Shaping a nanobody against an acidic helix of a cyanobacterial peptidase domain

A glutamate on a helix of the target protein meets a tyrosine, two arginines and two leucines of the starting nanobody. Two more glutamates lie along the same helix, with a phenylalanine and a tryptophan nearby. The target is a Peptidase M15A C-terminal domain-containing protein from Cyanophyceae, possibly just one domain of it. All structures and effects on binding described here are computed predictions, not laboratory measurements.

Target: MRINLNSAIIPDGNFYWHEATRNGERMPESLDVERNIIKIAQALEEVREFLGNKPMRIHSWYRPPRINRAVGGASHSRHILGDAVDFSIPGENPLAIYDKLDEWWGNRGGLGKSSTFTHIDLRGTRSRWTY

Starting nanobody: DVQLQASGGGSVQAGGSLRLSCVASQNIDDLNLIGWYRQVPGSQRERVALIARGAILYAGSVEGRFTISRDNAKNSIYLQMNNLKPEDSAVYYCRALGYRIYWGQGTQVTVSS

Predicted complex (target, then binder):
């Protein structure tokens, strides 16, 4: 798929390709990564609505293996696969966001909490942790 | 592509009831964020009721009075509105998430004092 950075990942959606790729610095290196970015983008539309349709700030999304190592990411980080996002909502406590999502996200994937962001992913099994 | 057709609006006196229906042109089993929104002229659409996977969410102003439901066999989404108040008067829209965000055409609800 040809990626337009200024296009919403989900048509008429709220998340853009420039957010997933850090303004094109981190373009998907495979079709599988591209598909994973689309999958989590669709899930983020659900998350946004579940949390009240407030703007979400994307702190980290796709991290190619080299970038992931450079920032100290885990060697098996879902960010390498493109189906993980670290986000915050201005004016909201990321720990409280984690608590709101815990039951509802359920077995769809991982949630990680910190004082500055909430991590969410589509690993397909329940995983919960503190940074 | 999914088309959503809302119906069941009308005029009712305060304290009355109405049931809105929304029929999808395709199987709703694969749709997410199925919900009802409403809009008065000059305002933004506001969420009234939402089915988000296993969760059902209501606006505080309608909780206890409105009930959202779905019937997958009929590709239909419903909003039962009881104890209606004049402030519930609005155009009501159904909405779902599939490959994209889909909106139905509105149905007018008018509640008189």
């Amino acid at each position: 798929m040809r990626i337009n950075l200024n296009s919403a990942i989900i048509p008429d959606g709220n998340f853009y390709w420039h957010e997933a790729t850090r303004n094109g610095e981190r373009m998907p290196e495979s079709l599988d990564v591209e598909r994973n970015i689309i999958k989590i983008a669709q899930a983020l539309e659900e998350v946004r609505e579940f949390l009240g349709n407030k703007p979400m700030r994307i702190h980290s999304w796709y991290r190619p293996p080299r970038i992931n190592r450079a920032v100290g990411g885990a060697s098996h980080s879902r960010h390498i696969l493109g189906d993980a996002v670290d986000f915050s909502i201005p004016g909201e406590n990321p720990l409280a966001i984690y608590d709101k999502l815990d039951e509802w996200w359920g077995n769809r994937g991982g949630l990680g909490k910190s004082s500055t962001f909430t991590h969410i992913d589509l690993r397909g099994t329940r995983s919960r942790w503190t940074y | 592509d999914v088309q959503l057709q809302a119906s069941g609006g009308g005029s009712v006196q305060a304290g009355g009831s109405l049931r809105l229906s929304c029929v999808a042109s395709q199987n709703i089993d694969d749709l997410n964020l199925i919900g009802w929104y409403r809009q008065v002229p000059g305002s933004q659409r506001e969420r009234v009721a939402l089915i988000a996977r296993g969760a059902i969410l209501y606006a505080g102003s309608v909780e206890g009075r409105f009930t959202i439901s779905r019937d997958n066999a009929k590709n239909s989404i419903y909003l039962q509105m009881n104890n209606l108040k004049p402030e519930d008067s609005a155009v009501y829209y159904c909405r779902a998430l599939g490959y994209r965000i889909y909106w139905g055409q509105g149905t007018q609800v008018t509640v008189s004092s």

Numbering runs sequentially along each chain and follows no antibody scheme. The central glutamate is target Glu49, contacted by nanobody Leu33, Tyr37, Arg47, Leu50 and Arg95. CDR1 lies against target Glu45 and Glu46, CDR2 reaches Phe50 and Trp104, and CDR3 extends to Gln42, Pro11 and Asp12. Each round mutates the best nanobody so far, called the parent.

Round 1 combines N32R, L50M, A52L and G98Y, and scores above the starting design. Asn32 only rested against target Glu46, whereas arginine adds a salt bridge, although nanobody Arg53 loses its own bridge to that glutamate. Leu52 reaches beyond alanine's contact with target Trp104 to Glu49 and Phe50, plausibly burying more aromatic surface. Met50 and Tyr98 repeat their predecessors' contacts. The credit cannot be divided, and all four mutations carry forward.

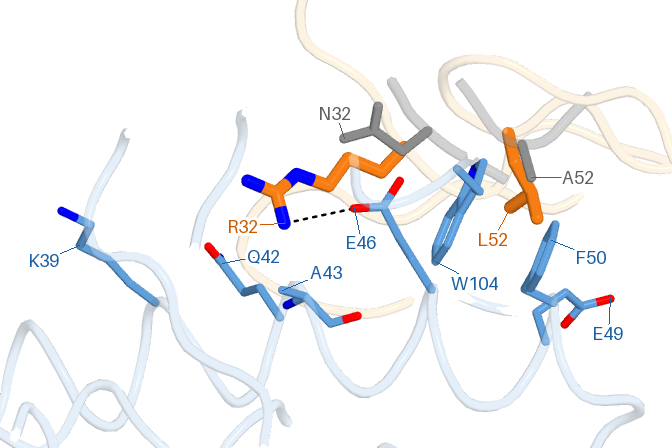
A52L and N32R near target Glu46, Phe50 and Trp104, with old side chains gray, new ones orange and target residues blue. In every panel, a dashed line is a polar contact in that particular model; only those that persist from model to model count as bonds in the text.

In round 2, L52N with Y98S is predicted to diminish binding. Asn52 trades leucine's packing against target Glu49, Phe50 and Trp104 for a hydrogen bond to Glu46, and nanobody Arg32 loses its salt bridge. Ser98 keeps the backbone hydrogen bond to target Gln42, so the lost packing is the likelier cause. The parent stays.

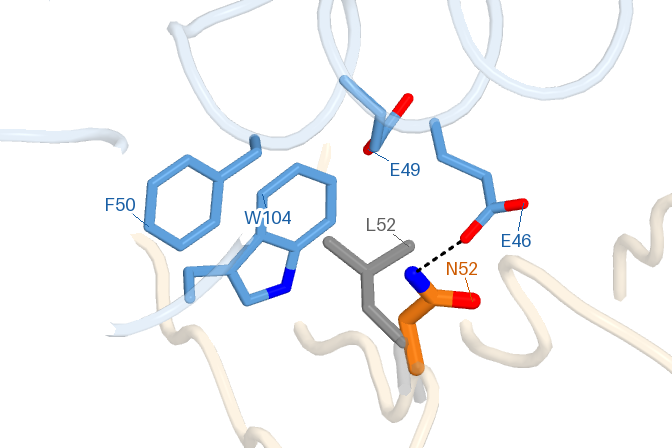
L52N beside target Glu46, Glu49, Phe50 and Trp104.

Round 3 tries L33M and M50L, which score level with the parent and are not kept. Met33 touches target Glu45, Glu46 and Glu49 just as leucine did, and either residue at position 50 lies against Glu49. Exchanging similar hydrophobic side chains changes little here.

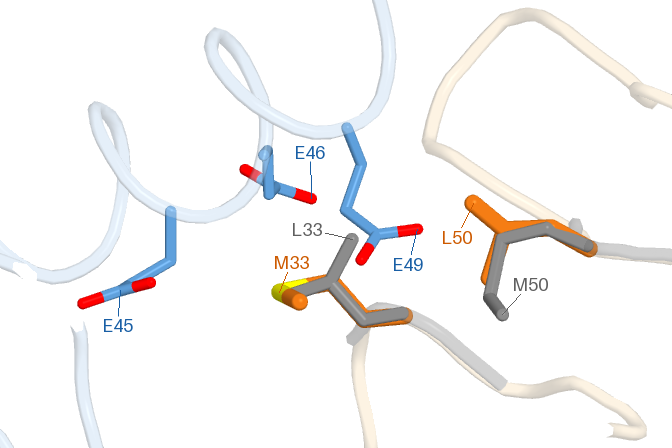
L33M and M50L against target Glu45, Glu46 and Glu49.

Round 4 brings L52D, L97R, R100E and I101V, scores far below the parent and is discarded. No reliable binding pose emerges, so explanations must rest on the parent's contacts. Asp52 would put a negative charge among the target's aromatic rings and glutamates, while Glu100 would turn a salt bridge with target Asp12 into repulsion. Nanobody Leu97 and Ile101 only grazed the target.

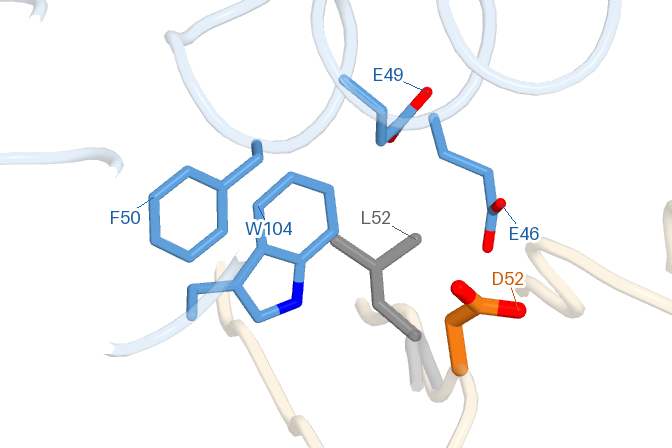
L52D, laid onto the parent's pose, near target Glu46, Glu49, Phe50 and Trp104.

R32N, M50H, R53Y and A55F, in round 5, are predicted to diminish binding sharply. This variant also cannot be placed with confidence and is dropped. It gives up the arginine that pairs with target Glu46, and its three new rings may crowd the surfaces facing target Glu49, Phe50 and Arg108.

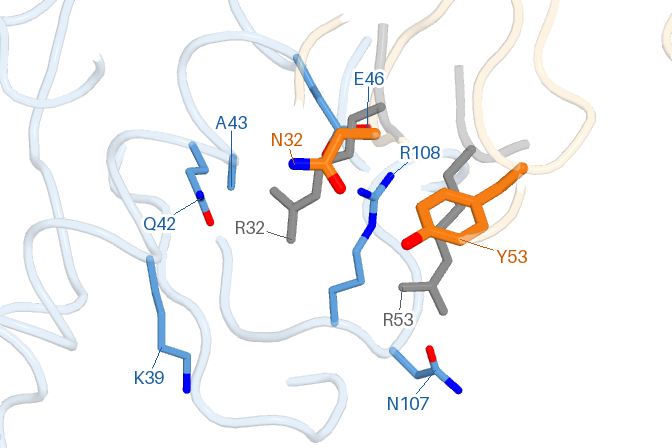
R53Y and R32N, laid onto the parent's pose, near target Gln42, Glu46 and Arg108.

Round 6 pairs R32E with Y98S and scores far below the parent, which is retained. The binding geometry becomes uncertain. Since serine at 98 preserved the backbone bond in round 2, suspicion falls on Glu32, which would face target Glu46 with a like charge.

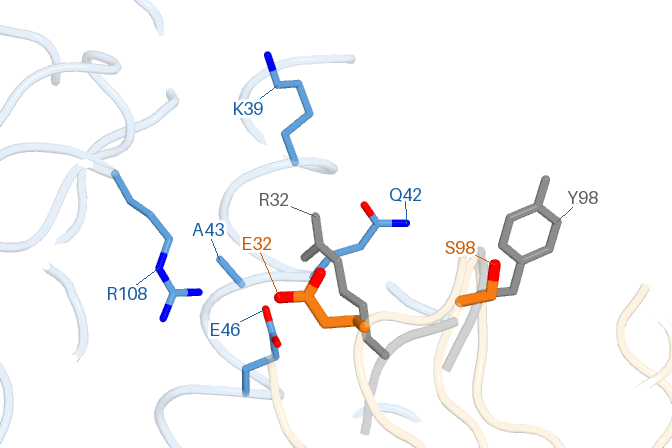
R32E and Y98S, laid onto the parent's pose, near target Gln42 and Glu46.

In round 7, L33N, G54P, L57I and R100S are predicted to diminish binding greatly. No dependable complex is found, and none is kept. Ser100 cannot form the salt bridge to target Asp12, Asn33 and Ile57 alter two contacts with target Glu49, and proline in place of flexible Gly54 may distort CDR2. Any of these could contribute.

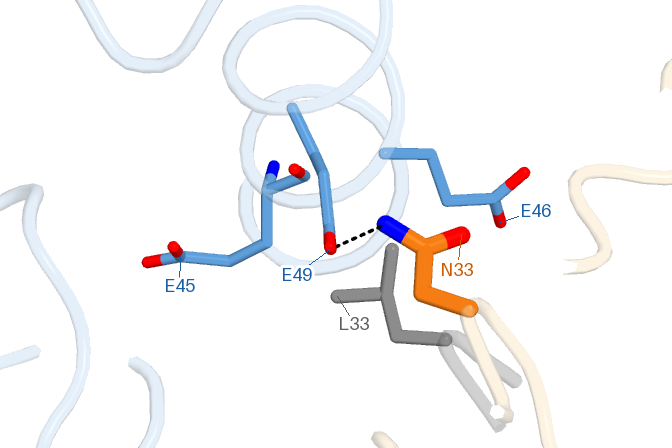
L33N beside target Glu45, Glu46 and Glu49.

Round 8 introduces L52I and R53S, a pair predicted to boost binding. Ile52 keeps leucine's contacts and adds target Glu46. Arg53 had lain close to the like charge of target Arg108. Serine removes that probable repulsion and hydrogen bonds to Glu46 through both side chain and backbone, while preserving the backbone bond to target Trp104. This variant becomes the parent.

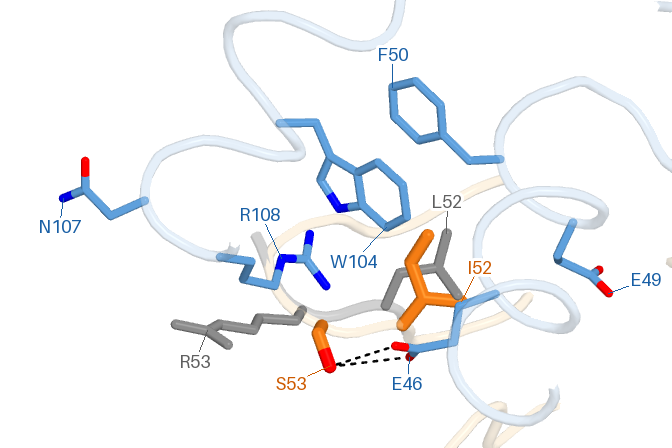
L52I and R53S among target Glu46, Phe50, Trp104 and Arg108.

With M50L, I52E, R95H and Y99E, round 9 scores far below the parent and is set aside. There is no trustworthy pose to inspect. Glu52 would bring charge into the aromatic patch, and the shorter, mostly neutral His95 is unlikely to replace arginine's salt bridge to target Glu49. Glu99 adds further negative charge at the rim of an acidic site.

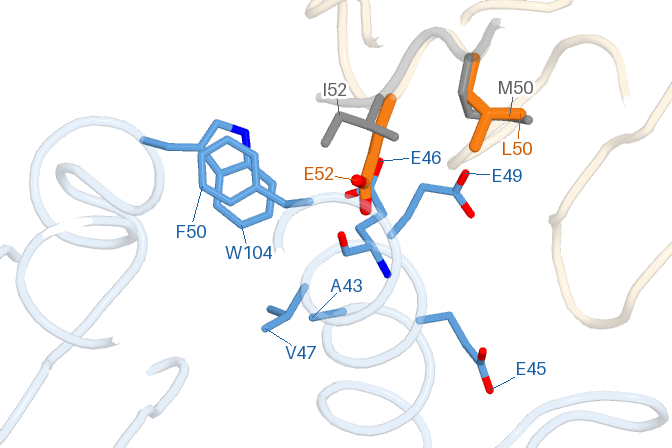
I52E and M50L, laid onto the parent's pose, near target Glu46, Glu49, Phe50 and Trp104.

Round 10 tests R32G, G54N, A55V and Y99R, which are predicted to diminish binding substantially. Gly32 loses the salt bridge and scarcely reaches target Glu46, while nanobody Leu33 loses its packing against Glu45 and Glu46, suggesting that CDR1 loosens its hold. Position 55 shifts from target Phe50 to Trp104, and positions 54 and 99 make little or no contact. The parent stands.

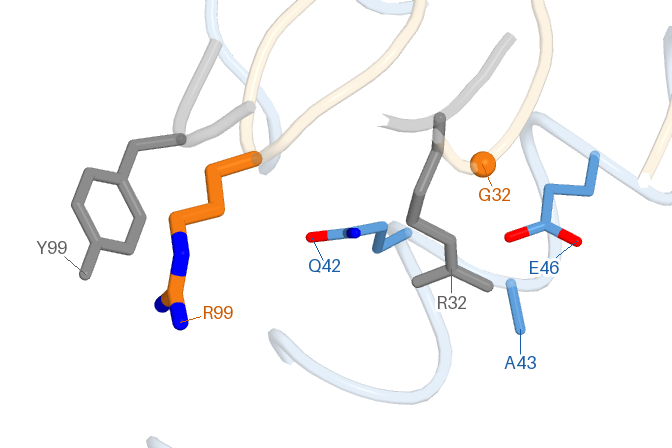
R32G and Y99R, with target Gln42, Ala43 and Glu46.

The round 11 variant carries R32H, S53V, A55H and Y98T and scores far below the parent. It yields no convincing pose and is rejected. Histidine is a poor substitute for arginine's charge and reach, and valine lacks serine's hydroxyl, so two side-chain links to target Glu46 are probably lost together.

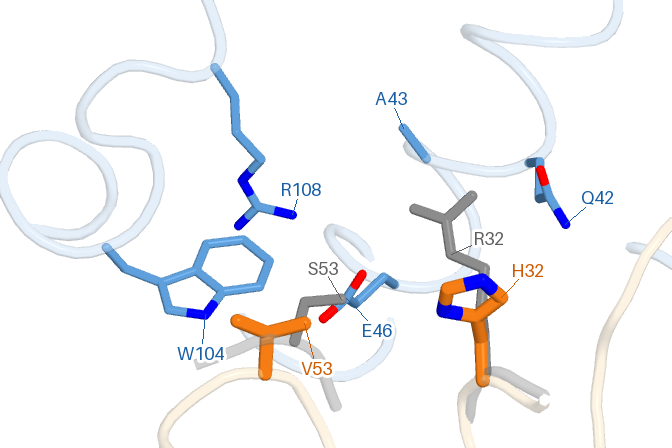
S53V and R32H near target Gln42, Glu46, Trp104 and Arg108.

Round 12 makes L33S and M50L and scores far above the parent. Leu33 had laid a hydrophobic side chain across three target glutamates, whereas serine offers Glu49 a hydrogen bond. Leu50 keeps methionine's contact with that residue. Nearby, nanobody Tyr37 settles against Glu49, Arg47 exchanges its salt bridge for a bond to the backbone of target Phe50, and the Ile52 backbone bonds to target Trp104. Because M50L was part of the neutral pair in round 3, Ser33 is the likelier contributor, though it is never tested alone. Both carry forward.

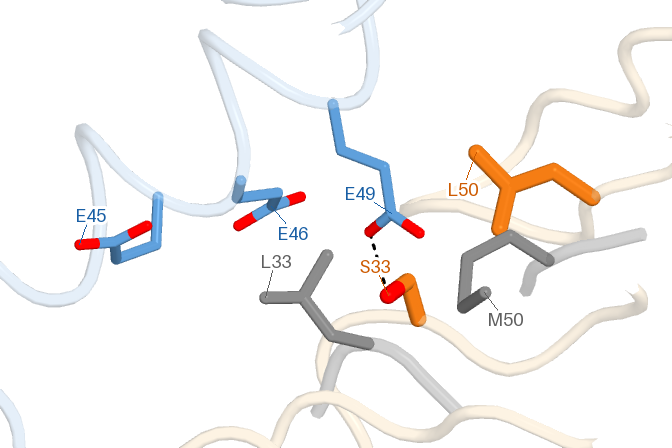
L33S and M50L against target Glu45, Glu46 and Glu49.

S33K and I52T follow in round 13 and are predicted to diminish binding severely. The nanobody has no well-defined placement, and the parent remains. Lysine might seem suited to an acidic helix, but it may be too long for the space around Ser33. Threonine keeps isoleucine's branching while offering less hydrophobic surface to target Phe50 and Trp104.

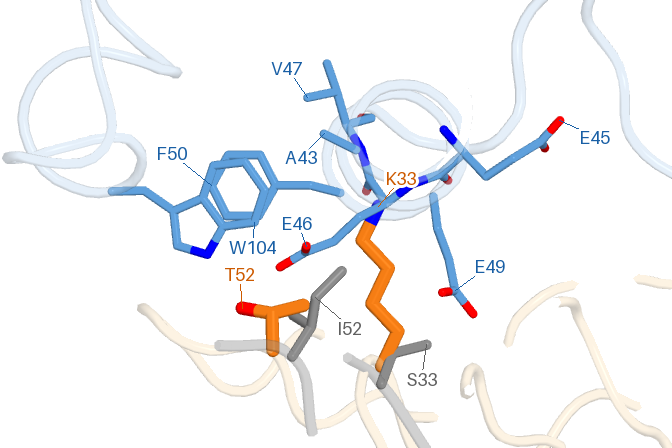
I52T and S33K, laid onto the parent's pose, near target Glu46, Glu49, Phe50 and Trp104.

Round 14, with R32N and A55M, scores far below the parent and is not adopted. Asn32 loses the salt bridge to target Glu46 and the contact with Gln42, and nanobody Ile52 loses its backbone bond to target Trp104. Met55 gains packing against target Phe50 and Trp104, but any benefit appears too small to offset these losses.

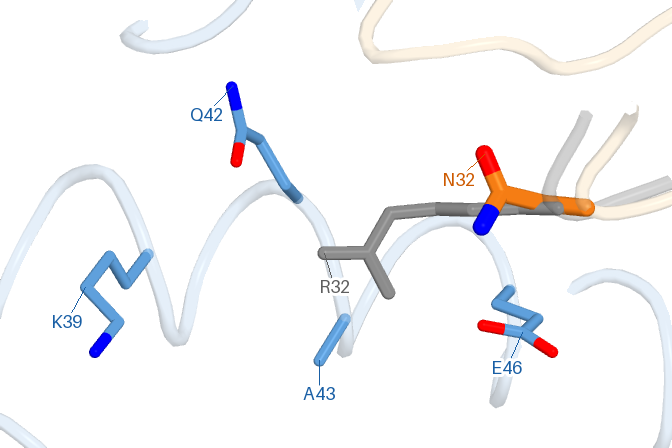
R32N near target Lys39, Gln42, Ala43 and Glu46.

In round 15, R95K and I101K leave predicted binding essentially unchanged. Lys95 preserves the salt bridge to target Glu49, suggesting that either positive side chain can serve. Lys101 rests against target Asp12, which isoleucine only brushed, but forms no salt bridge. Neither mutation is kept.

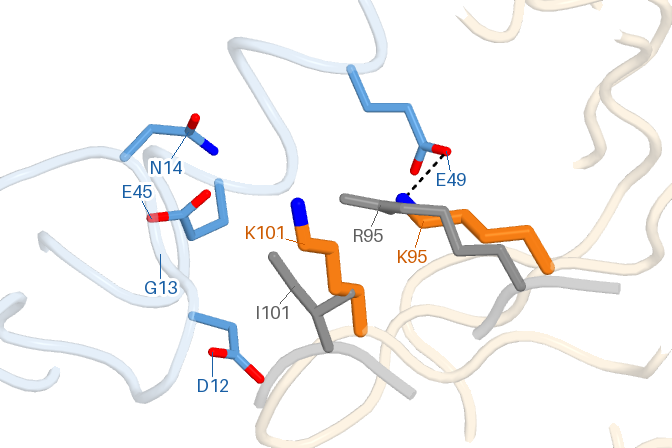
I101K and R95K near target Asp12, Glu45 and Glu49.

Round 16 combines D29S, S53P, A55K and Y99S, and scores far below the parent, which stays in place. Pro53 keeps a backbone bond to target Trp104 but loses serine's hydrogen bond to Glu46. Nanobody Ser33 also loses its bond to target Glu49, hinting at a wider shift. Lys55 gains contact with target Phe50, while position 99 stays marginal and position 29 makes no steady contact.

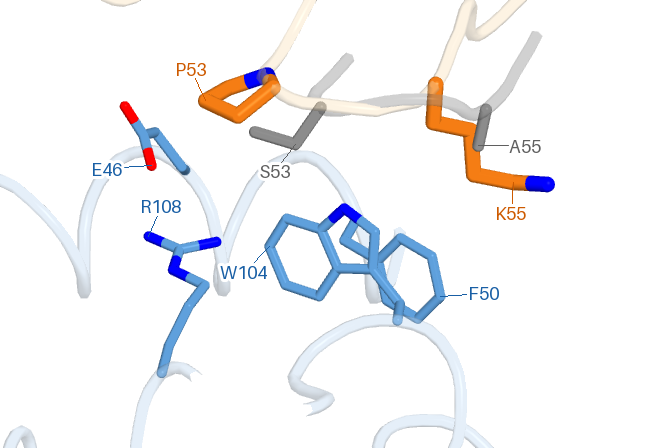
S53P and A55K near target Glu46, Phe50, Trp104 and Arg108.

The best design is therefore that of round 12, which scores far above the start and has a confidently predicted interface. It carries N32R, L33S, A52I, R53S and G98Y, with position 50 restored to leucine.

Final nanobody: DVQLQASGGGSVQAGGSLRLSCVASQNIDDLRSIGWYRQVPGSQRERVALIISGAILYAGSVEGRFTISRDNAKNSIYLQMNNLKPEDSAVYYCRALYYRIYWGQGTQVTVSS

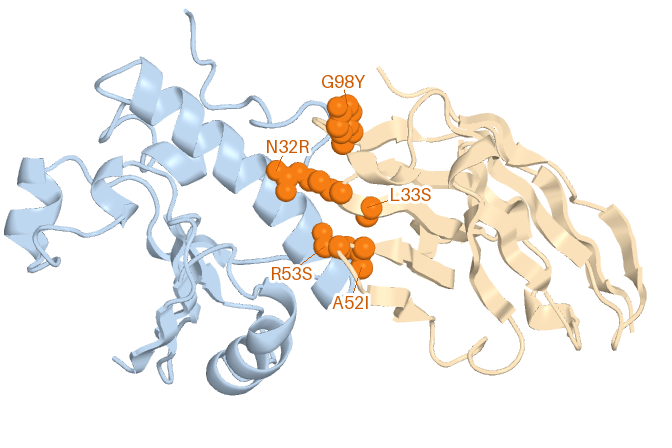
The whole final complex, with the target pale blue, the nanobody pale orange and side chains that differ from the start as orange spheres.

The predictions favor a binder that gives the target's glutamates polar partners and covers the aromatic patch beside them. Target Glu49 is best served by a small hydrogen-bonding serine at nanobody position 33, the framework residues Tyr37 and Arg47, leucine or methionine at 50, and arginine or lysine at 95. Target Glu46 favors arginine at 32 together with serine at 53, which also avoids a positive charge beside target Arg108. Target Phe50 and Trp104 favor isoleucine or leucine at 52, and nanobody Arg100 pairs with target Asp12 at the edge.

The predictions argue against replacing Arg32, placing polar or acidic residues at 52, removing the hydroxyl at 53, and setting negative charge opposite the target's carboxylates. Since every round changes several residues at once, each of these preferences is an inference from combined mutations.